Minibinder design against coenzyme F420-reducing hydrogenase subunit delta

The target was coenzyme F420-reducing hydrogenase, subunit delta, from Methanobacteriales.

Target sequence: MPYDAEILVVGCGNILFKDDGFGPEVINALEDYFKDKEMPNDTMFIDAGTGATHFIFTLPHESWKKLIVVDVVEFDAEPGTLKIFSPYDMPRGAYENVHSWPVEEPLHDLAKDIEVVIVGCKPKEISAPNVEMGLSEPVKNAIPEAIEMILKEIGV

Starting binder sequence: SQAEDLAEVLELLQDAIRIYKIAKKTGDEEYRQRFLRKLEQFRQNMRRIKDPETRKRAERLIEQIVERRIKNEEDREEFRRIVEEALQ

Modelled complex:
């Protein structure tokens, strides 16, 4: 069991396609933030890329108490706007068109057993299928606030 | 298309990095074998990139991704050597 912790912070998305890389980039920033600090107890930061459903959300979750998913979410706001969602109040179609993987059912199933929150960022541009690494300016500028929100959700 | 081939190679690399980290953390032989299989997929797909300019771009992006995703210097250098050998 590679993810044996009480709190998982999972960044989802593809760094290859501009703002679709938000989740992984936030995980990268959290790892840098904690480079010279003591890690929170029983917490893991995971860059899941596009594989979260297949490799994480469907695993046995006996030790997990809270799952914090970090991803872009299409909702009515200016690019770079952050919002916390539950799996039950996500905008219609948010799961279907963000990534190539269906995540709705696994997150709903997990939410029956553990606390699940999504720290969502409104994207400006997703460049797929063209490889264009790098976040748009408003999404990049959202990372410090995203870190603060995640630290609060962890209880740090 | 070449854009899709480039993205696929780089996605395989990211998967390989994730599995590599699990294997290093756990010492689990099954994850080591999964890493080797993913590395072979990466190698096979990299060979399909024939255009020299696209291939050079892939090599630059591989370096950037490895630098960003493997923070431990010793592990990063080990991973670079493994990739270099796979692409020979």
């Amino acid at each position: 069991m590679p993810y044996d912790a009480e709190i998982l912070v999972v960044g989802c998305g593809n760094i290859l396609f501009k703002d679709d890389g938000f989740g992984p980039e936030v995980i990268n920033a959290l790892e840098d933030y904690f480079k010279d600090k003591e890690m929170p107890n029983d917490t893991m930061f995971i860059d899941a890329g596009t594989g979260a459903t297949h490799f994480i959300f469907t695993l046995p979750h006996e030790s997990w108490k809270k799952l914090i998913v970090v991803d872009v979410v299409e909702f009515d706001a200016e690019p770079g706007t952050l919002k916390i969602f539950s799996p039950y109040d996500m905008p219609r179609g948010a799961y279907e068109n963000v990534h190539s993987w269906p995540v709705e059912e696994p997150l709903h199933d997990l939410a029956k057993d553990i606390e699940v929150v999504i720290v969502g960022c409104k994207p400006k541009e997703i460049s797929a299928p063209n490889v264009e690494m790098g976040l748009s300016e408003p999404v990049k500028n959202a990372i410090p606030e995203a870190i603060e929100m995640i630290l609060k959700e962890i209880g740090v | 298309s070449q854009a899709e081939d480039l993205a696929e190679v780089l996605e395989l690399l990211q998967d390989a990095i994730r599995i590599y980290k699990i294997a290093k953390k756990t010492g689990d032989e099954e994850y080591r074998q999964r890493f080797l299989r993913k590395l072979e997929q990466f190698r096979q797909n990299m060979r399909r990139i024939k255009d020299p300019e696209t291939r050079k771009r892939a090599e630059r992006l591989i370096e950037q991704i490895v630098e960003r995703r493997i923070k431990n210097e010793e592990d990063r250098e080990e991973f670079r050597r493994i990739v270099e050998e796979a692409l020979q």

All structures and effects on binding were computed with a structure prediction model, and none was measured.

1. The first step was L6→W/L10→Y in binder helix 1, where L6 had touched target V131 and L10 target L16. With these changes, binding was predicted to be far poorer, and the starting design remained the baseline. W6 still met V131, while Y10 spread across target N14, I15 and L16. The binder shifted, reaching target F55 but losing contact with F17 and its hydrogen bond to N14. The larger rings probably could not fit without displacing the helix.

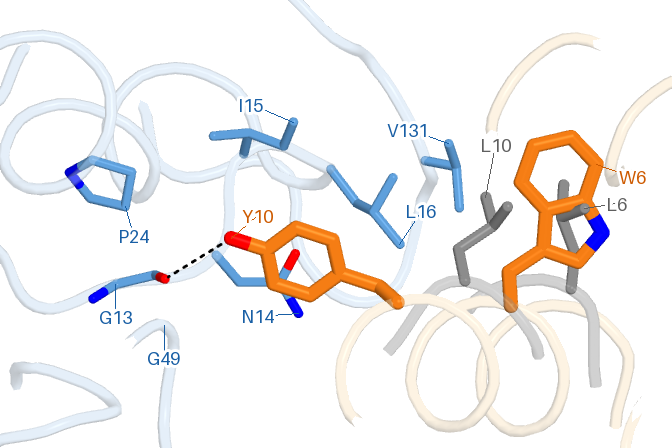
L6→W/L10→Y near target N14, I15, L16 and V131, with old side chains gray, new ones orange and target residues blue. These views use one predicted model apiece and draw its polar contacts as dashes; the text follows the consensus of the predictions, so the two can differ.

2. L6→Y/Y31→F changed binder residues that lay against target V131 and P2, from helices 1 and 2 respectively. Computed binding was weaker, and both changes were dropped. Each new ring kept its predecessor's partner, but binder A7 lost target F17. The same loss had accompanied W6, suggesting that an aromatic residue at position 6 disturbed the neighbouring fit.

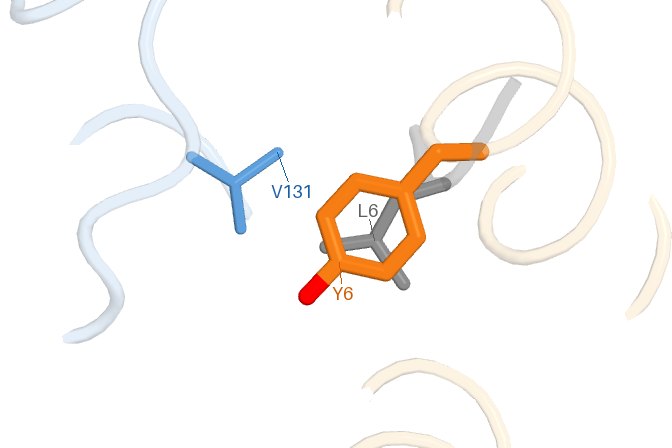
L6→Y beside target V131.

3. In R34→E/R69→K, binder R34 in helix 2 had no steady partner, while R69 in helix 3 touched target I15 and formed a salt bridge with D47. The prediction was a better binder, which became the baseline. K69 kept both interactions, and E34 also lacked a steady partner. Binder Q14 traded contact with I15 for a hydrogen bond to target N14, and the backbone of binder R68 bonded to target N28. Slightly better seating may have explained the gain, though neither change was isolated.

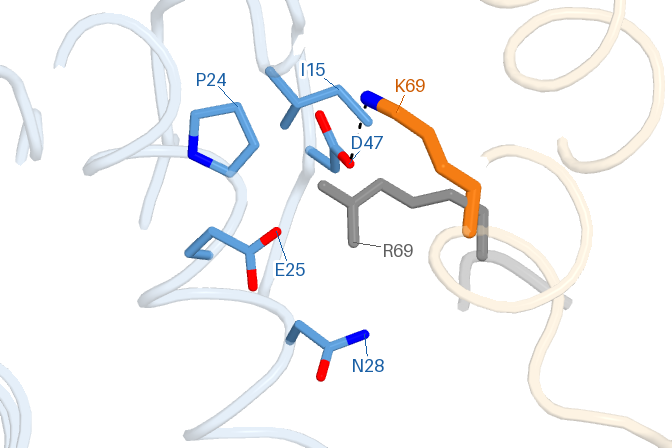
R69→K among target I15, E25, N28 and D47.

4. T26→I/K71→Y replaced a helix 1 threonine beside target P2 and a loop lysine that hydrogen-bonded to target N28, touched E31 and paired with D32. Predicted binding held about level, so the baseline stayed. In a shifted pose, I26 reached target P2, Y3 and M44, whereas Y71 found no lasting partner. Added nonpolar contact may have offset the lost polar bonds.

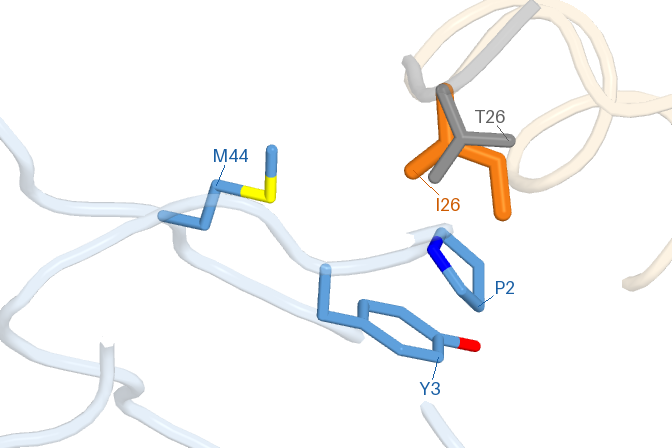
T26→I near target P2, Y3 and M44, with the old binder laid onto the new pose.

5. Q14→S/I22→Y altered helix 1, where binder Q14 hydrogen-bonded to target N14 and I22 rested on target P2. Per the model, the pair lowered affinity sharply, and it was discarded. S14 made no steady contact, probably because serine was too short. Y22 touched target P2 and Y3, but binder T26 and Y31 both lost P2, suggesting that the ring crowded out its neighbours.

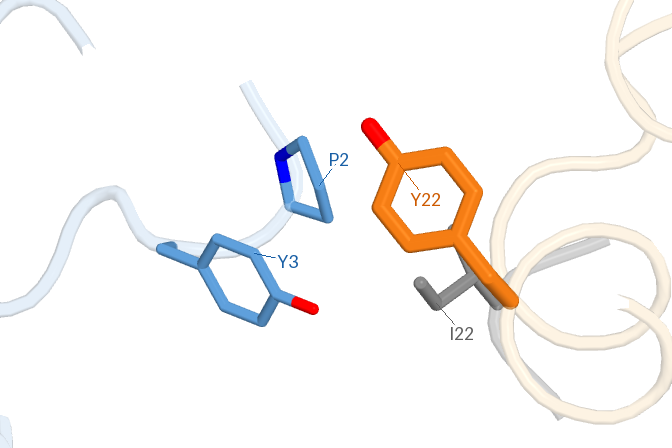
I22→Y beside target P2 and Y3.

6. Before L10→W/R68→N, binder L10 touched target L16, and R68 in helix 3 formed a salt bridge with target E25 and a backbone hydrogen bond to N28. With this pair, binding was expected to be much poorer, and the baseline stood. W10 extended over target N14, I15, L16, G49 and T50, and N68 hydrogen-bonded to E25 and N28. However, the binder moved, and its E11 and Q14 both lost their bonds to N14. Wider contact apparently did not compensate for disturbed polar pairing.

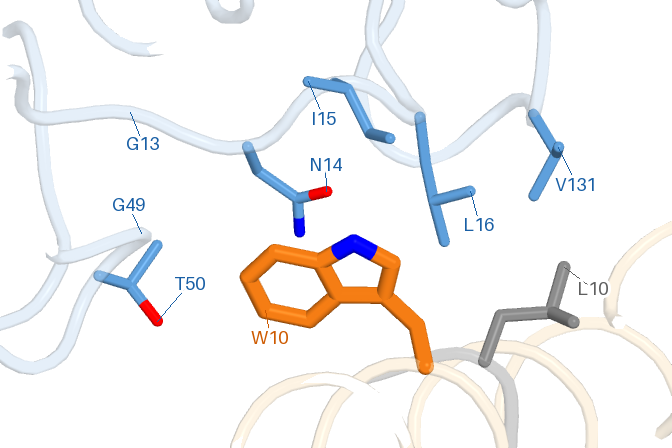
L10→W among target N14, I15, L16, G49 and T50.

7. Q14→R/R57→Q changed binder residues that hydrogen-bonded to target N14 and, from helix 3, to the backbone of target V131. The computation gave far weaker binding, and neither change was kept. R14 formed a salt bridge with target D47, Q57 had no stable contact, and the pose shifted, separating binder I65 from target M133. The new charge pair probably could not replace the original anchors.

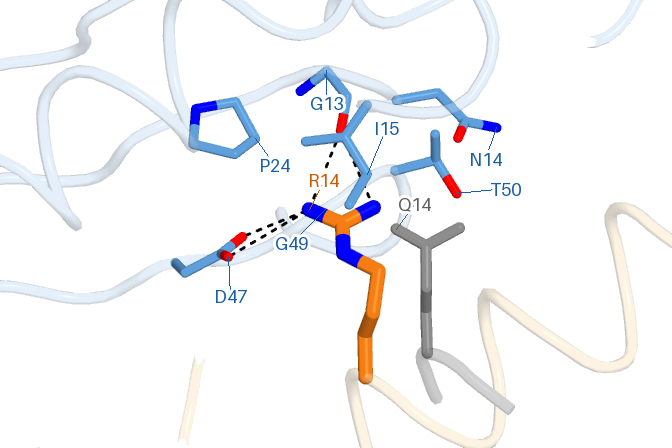
Q14→R near target N14, I15 and D47.

8. R18→L/I19→A fell in helix 1, where binder R18 leaned on target F55 and I19 had no steady partner. The predicted result was essentially no change in binding, leaving the baseline in place. L18 settled against target A48, G51 and F55, and A19 also met F55, while the backbone of binder R68 lost its bond to target N28. Leucine seemed to suit this nonpolar patch, but the added contacts brought no net gain.

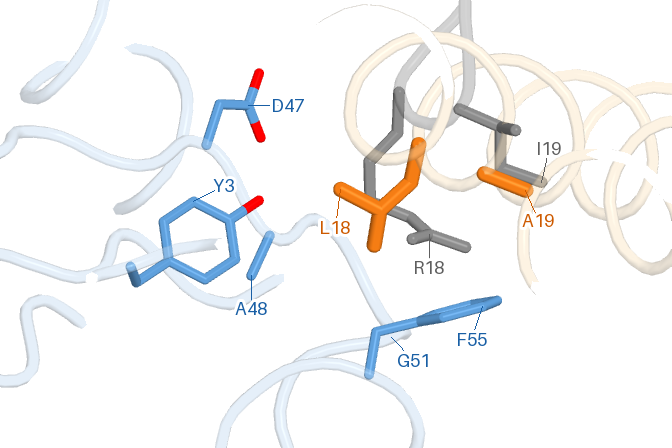
R18→L/I19→A near target A48, G51 and F55.

9. A7→L/Q64→R replaced a helix 1 alanine touching target F17 and a helix 3 glutamine that only grazed target M133. Modelled binding improved, and both changes entered the baseline. L7 lay against F17 and R64 against M133, while binder L61 gained target V131 and binder I65 gained target L16. The longer side chains plausibly filled out this hydrophobic surface, arginine through its hydrocarbon stem, although their shares could not be separated.

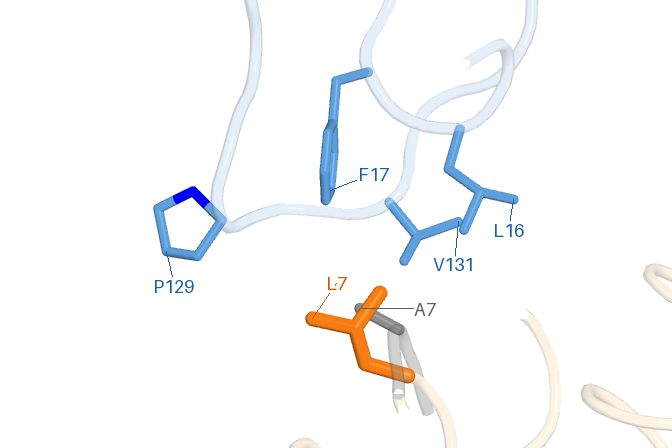
A7→L among target L16, F17, P129 and V131.

10. This step combined E11→Q/Q14→H/Y31→L/R64→A. Binder E11 and Q14 had hydrogen-bonded to target N14, while Y31 touched target P2 and R64 target M133. According to the model, affinity fell greatly, and the set was rejected. Q11 only brushed N14, H14 lay against target I15 and L16 instead, L31 kept P2, and A64 scarcely reached M133. Binder R57 also lost its bond to target V131. Weakening both the polar anchors and the M133 contact was a likely cause.

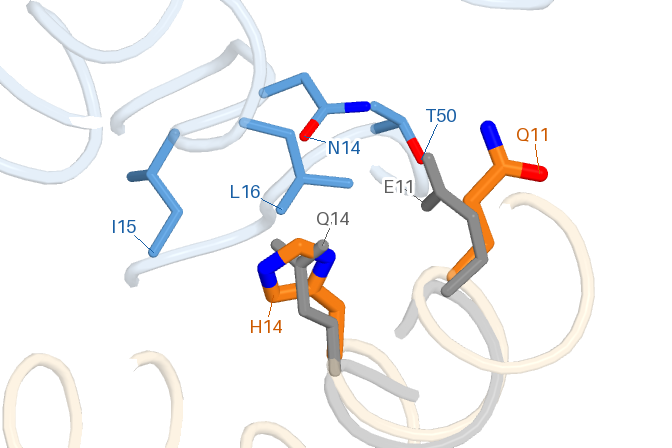
E11→Q/Q14→H near target N14, I15, L16 and T50.

11. Next came R18→Y/K25→M/Y31→A/L61→V. In helix 1, R18 had touched target F55 and K25 target M44. Binder Y31 met target P2, and L61 in helix 3 met target V131 and M133. With these changes, binding was predicted to be comparable, so the baseline was retained. Y18 hydrogen-bonded to target Y3 and touched A52, M25 moved to P2, A31 lost steady contact, and V61 kept only V131. Gains and losses may have cancelled, and the ring at binder position 31 appeared dispensable here.

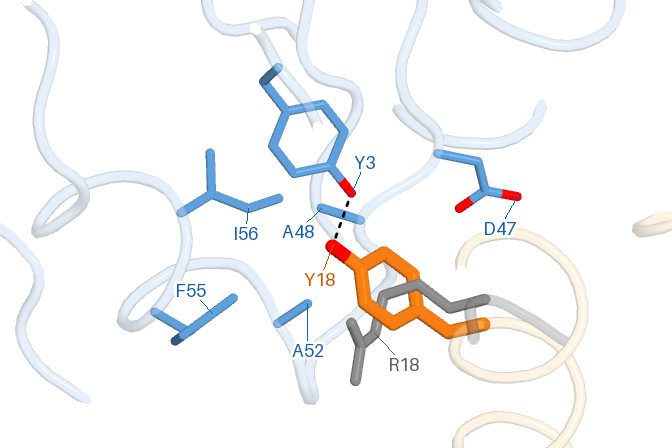
R18→Y near target Y3, A52 and F55.

12. Before E11→N/R18→L/E34→Y/K71→R, binder E11 hydrogen-bonded to target N14, R18 touched target F55, E34 had no steady partner, and K71 engaged target N28, E31 and D32. Computed binding was tighter, and this design became the baseline. N11 preserved the bond to N14, and R71 the salt bridge with D32. L18 covered target A48, G51 and F55, while Y34 hydrogen-bonded to target H54 and, like binder I19, met F55. A nonpolar cluster around that ring probably helped, but L18 had brought no gain in step 8 and could not be credited alone.

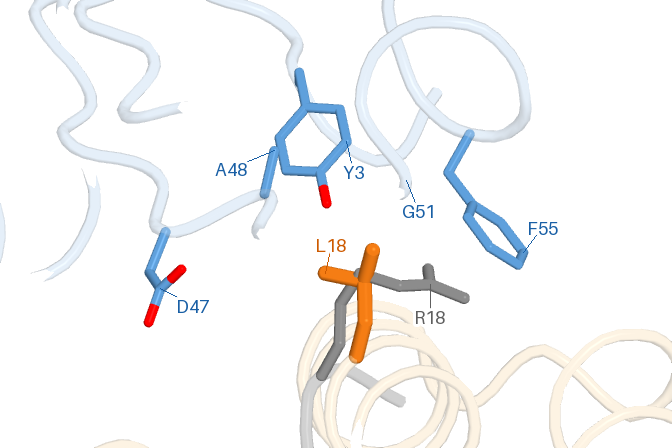
R18→L beside target A48, G51 and F55.

13. L7→Q/L10→F/L18→M/K25→Q ran along binder helix 1. L7 had touched target F17 and V131, L10 target L16, L18 the patch around target F55, and K25 target P2 and M44. The prediction was a much worse binder, which was set aside. Q7 and Q25 made only glancing contacts, F10 kept L16, and M18 met target I46, A48 and F55. Binder N11 lost its bond to target N14. That loss and a polar residue facing F17 were plausible causes.

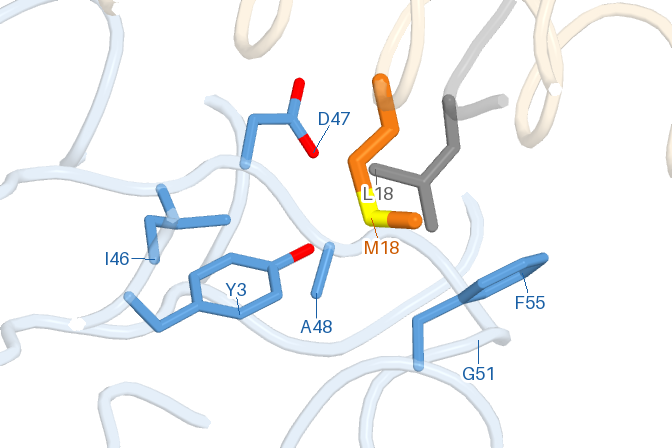
L18→M near target I46, A48 and F55.

14. In I22→L/K69→Y, binder I22 had contacted target P2 and F55, and K69 had touched target I15 and paired with D47. Predicted binding worsened markedly, and the baseline was unchanged. L22 exchanged P2 for target Y3. Y69 still touched I15 and D47 but could form no salt bridge, and binder I65 lost target I15 and L16. A bulky neutral ring probably suited the acidic site poorly, though the change at position 22 may have contributed.

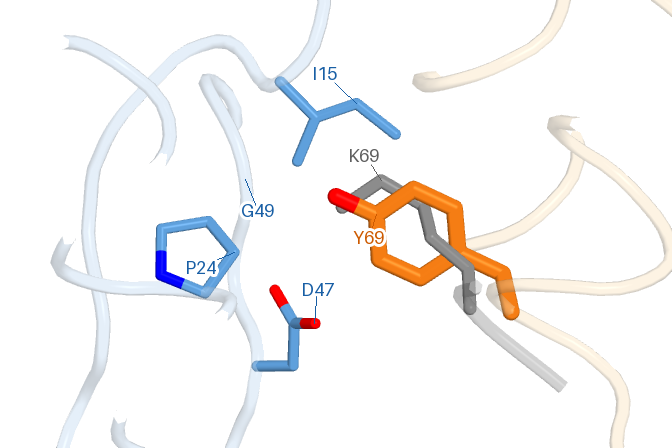
K69→Y near target I15, P24, D47 and G49.

15. L10→I/L18→N replaced one binder leucine facing target L16 and another covering target A48, G51 and F55. Per the model, affinity dropped steeply, and the pair was not carried forward. I10 kept L16, but N18 touched only target D47, and binder I22 and K25 lost target P2. New salt bridges to target E31 apparently did not make up for a short polar side chain leaving the nonpolar patch. A cost from isoleucine's branching remained possible.

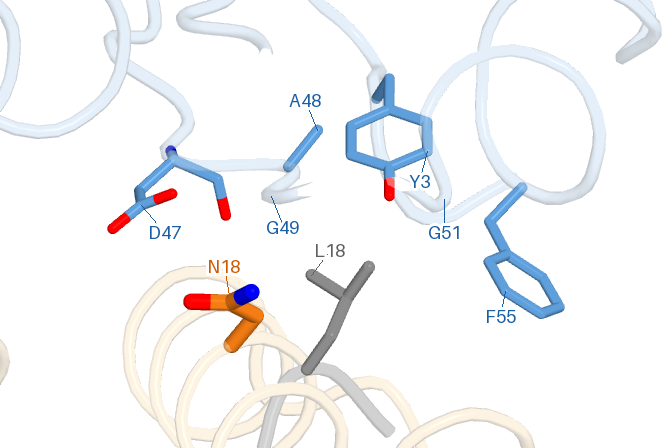
L18→N near target D47, A48, G51 and F55.

16. Before N11→F/L18→S/I19→V/R71→L, binder N11 hydrogen-bonded to target N14, L18 and I19 lay against target F55, and R71 touched target N28 and paired with D32. With this set, binding was expected to be far poorer, and the baseline stayed. The model could not place the binder reliably, so no new contacts could be assigned. Removing a hydrogen-bonding group, a charge and nonpolar bulk together may have left too little to orient it.

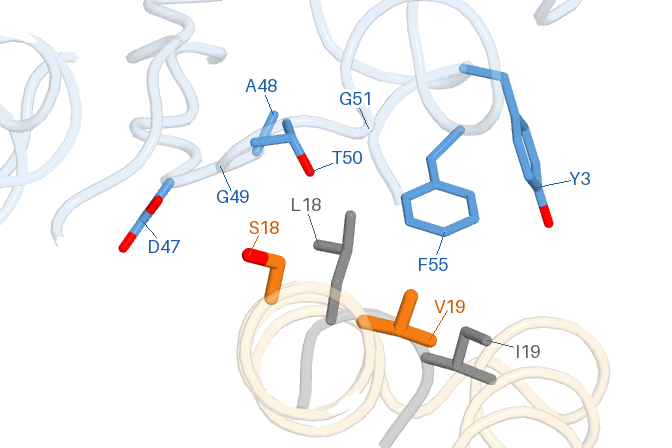
L18→S/I19→V with target D47, A48, G51 and F55.

The best design came from step 12 and was predicted to bind far better than the start. Relative to the starting sequence it carried A7→L/E11→N/R18→L/R34→Y/Q64→R/R69→K/K71→R, accumulated in steps 3, 9 and 12.

Final binder sequence: SQAEDLLEVLNLLQDAILIYKIAKKTGDEEYRQYFLRKLEQFRQNMRRIKDPETRKRAERLIERIVERKIRNEEDREEFRRIVEEALQ

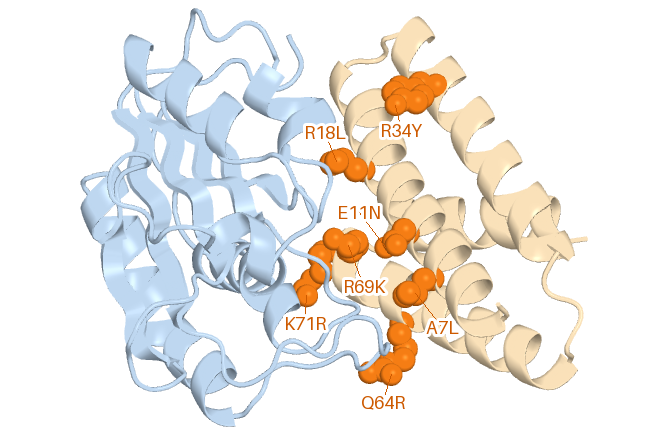
The final complex, with the target pale blue, the binder pale orange and side chains that differ from the start as orange spheres.

Because every step combined changes, preferences at single positions remained inferences. The predictions favored moderately sized nonpolar residues along binder helix 1: leucine at 7 against target F17 and V131, at 10 against target L16, and at 18 against target A48, G51 and F55. Binder I19, I22 and Y34 completed the cluster around F55, with the tyrosine also bonding to target H54. From helix 3, binder L61, R64 and I65 together covered target I15, L16, V131 and M133.

The favored polar anchors were asparagine or glutamate at binder position 11 and glutamine at 14 for target N14, and arginine at 57 for the backbone of target V131. Positive side chains at binder positions 68, 69 and 71 matched target E25, D47 and D32, although the last pairing was once lost without net cost. The predictions disfavored designs with aromatic rings at binder positions 6, 10 or 69, small polar residues at 18, or replacements for Q14, and above all those that gave up hydrogen bonding to target N14, even when they gained contacts elsewhere.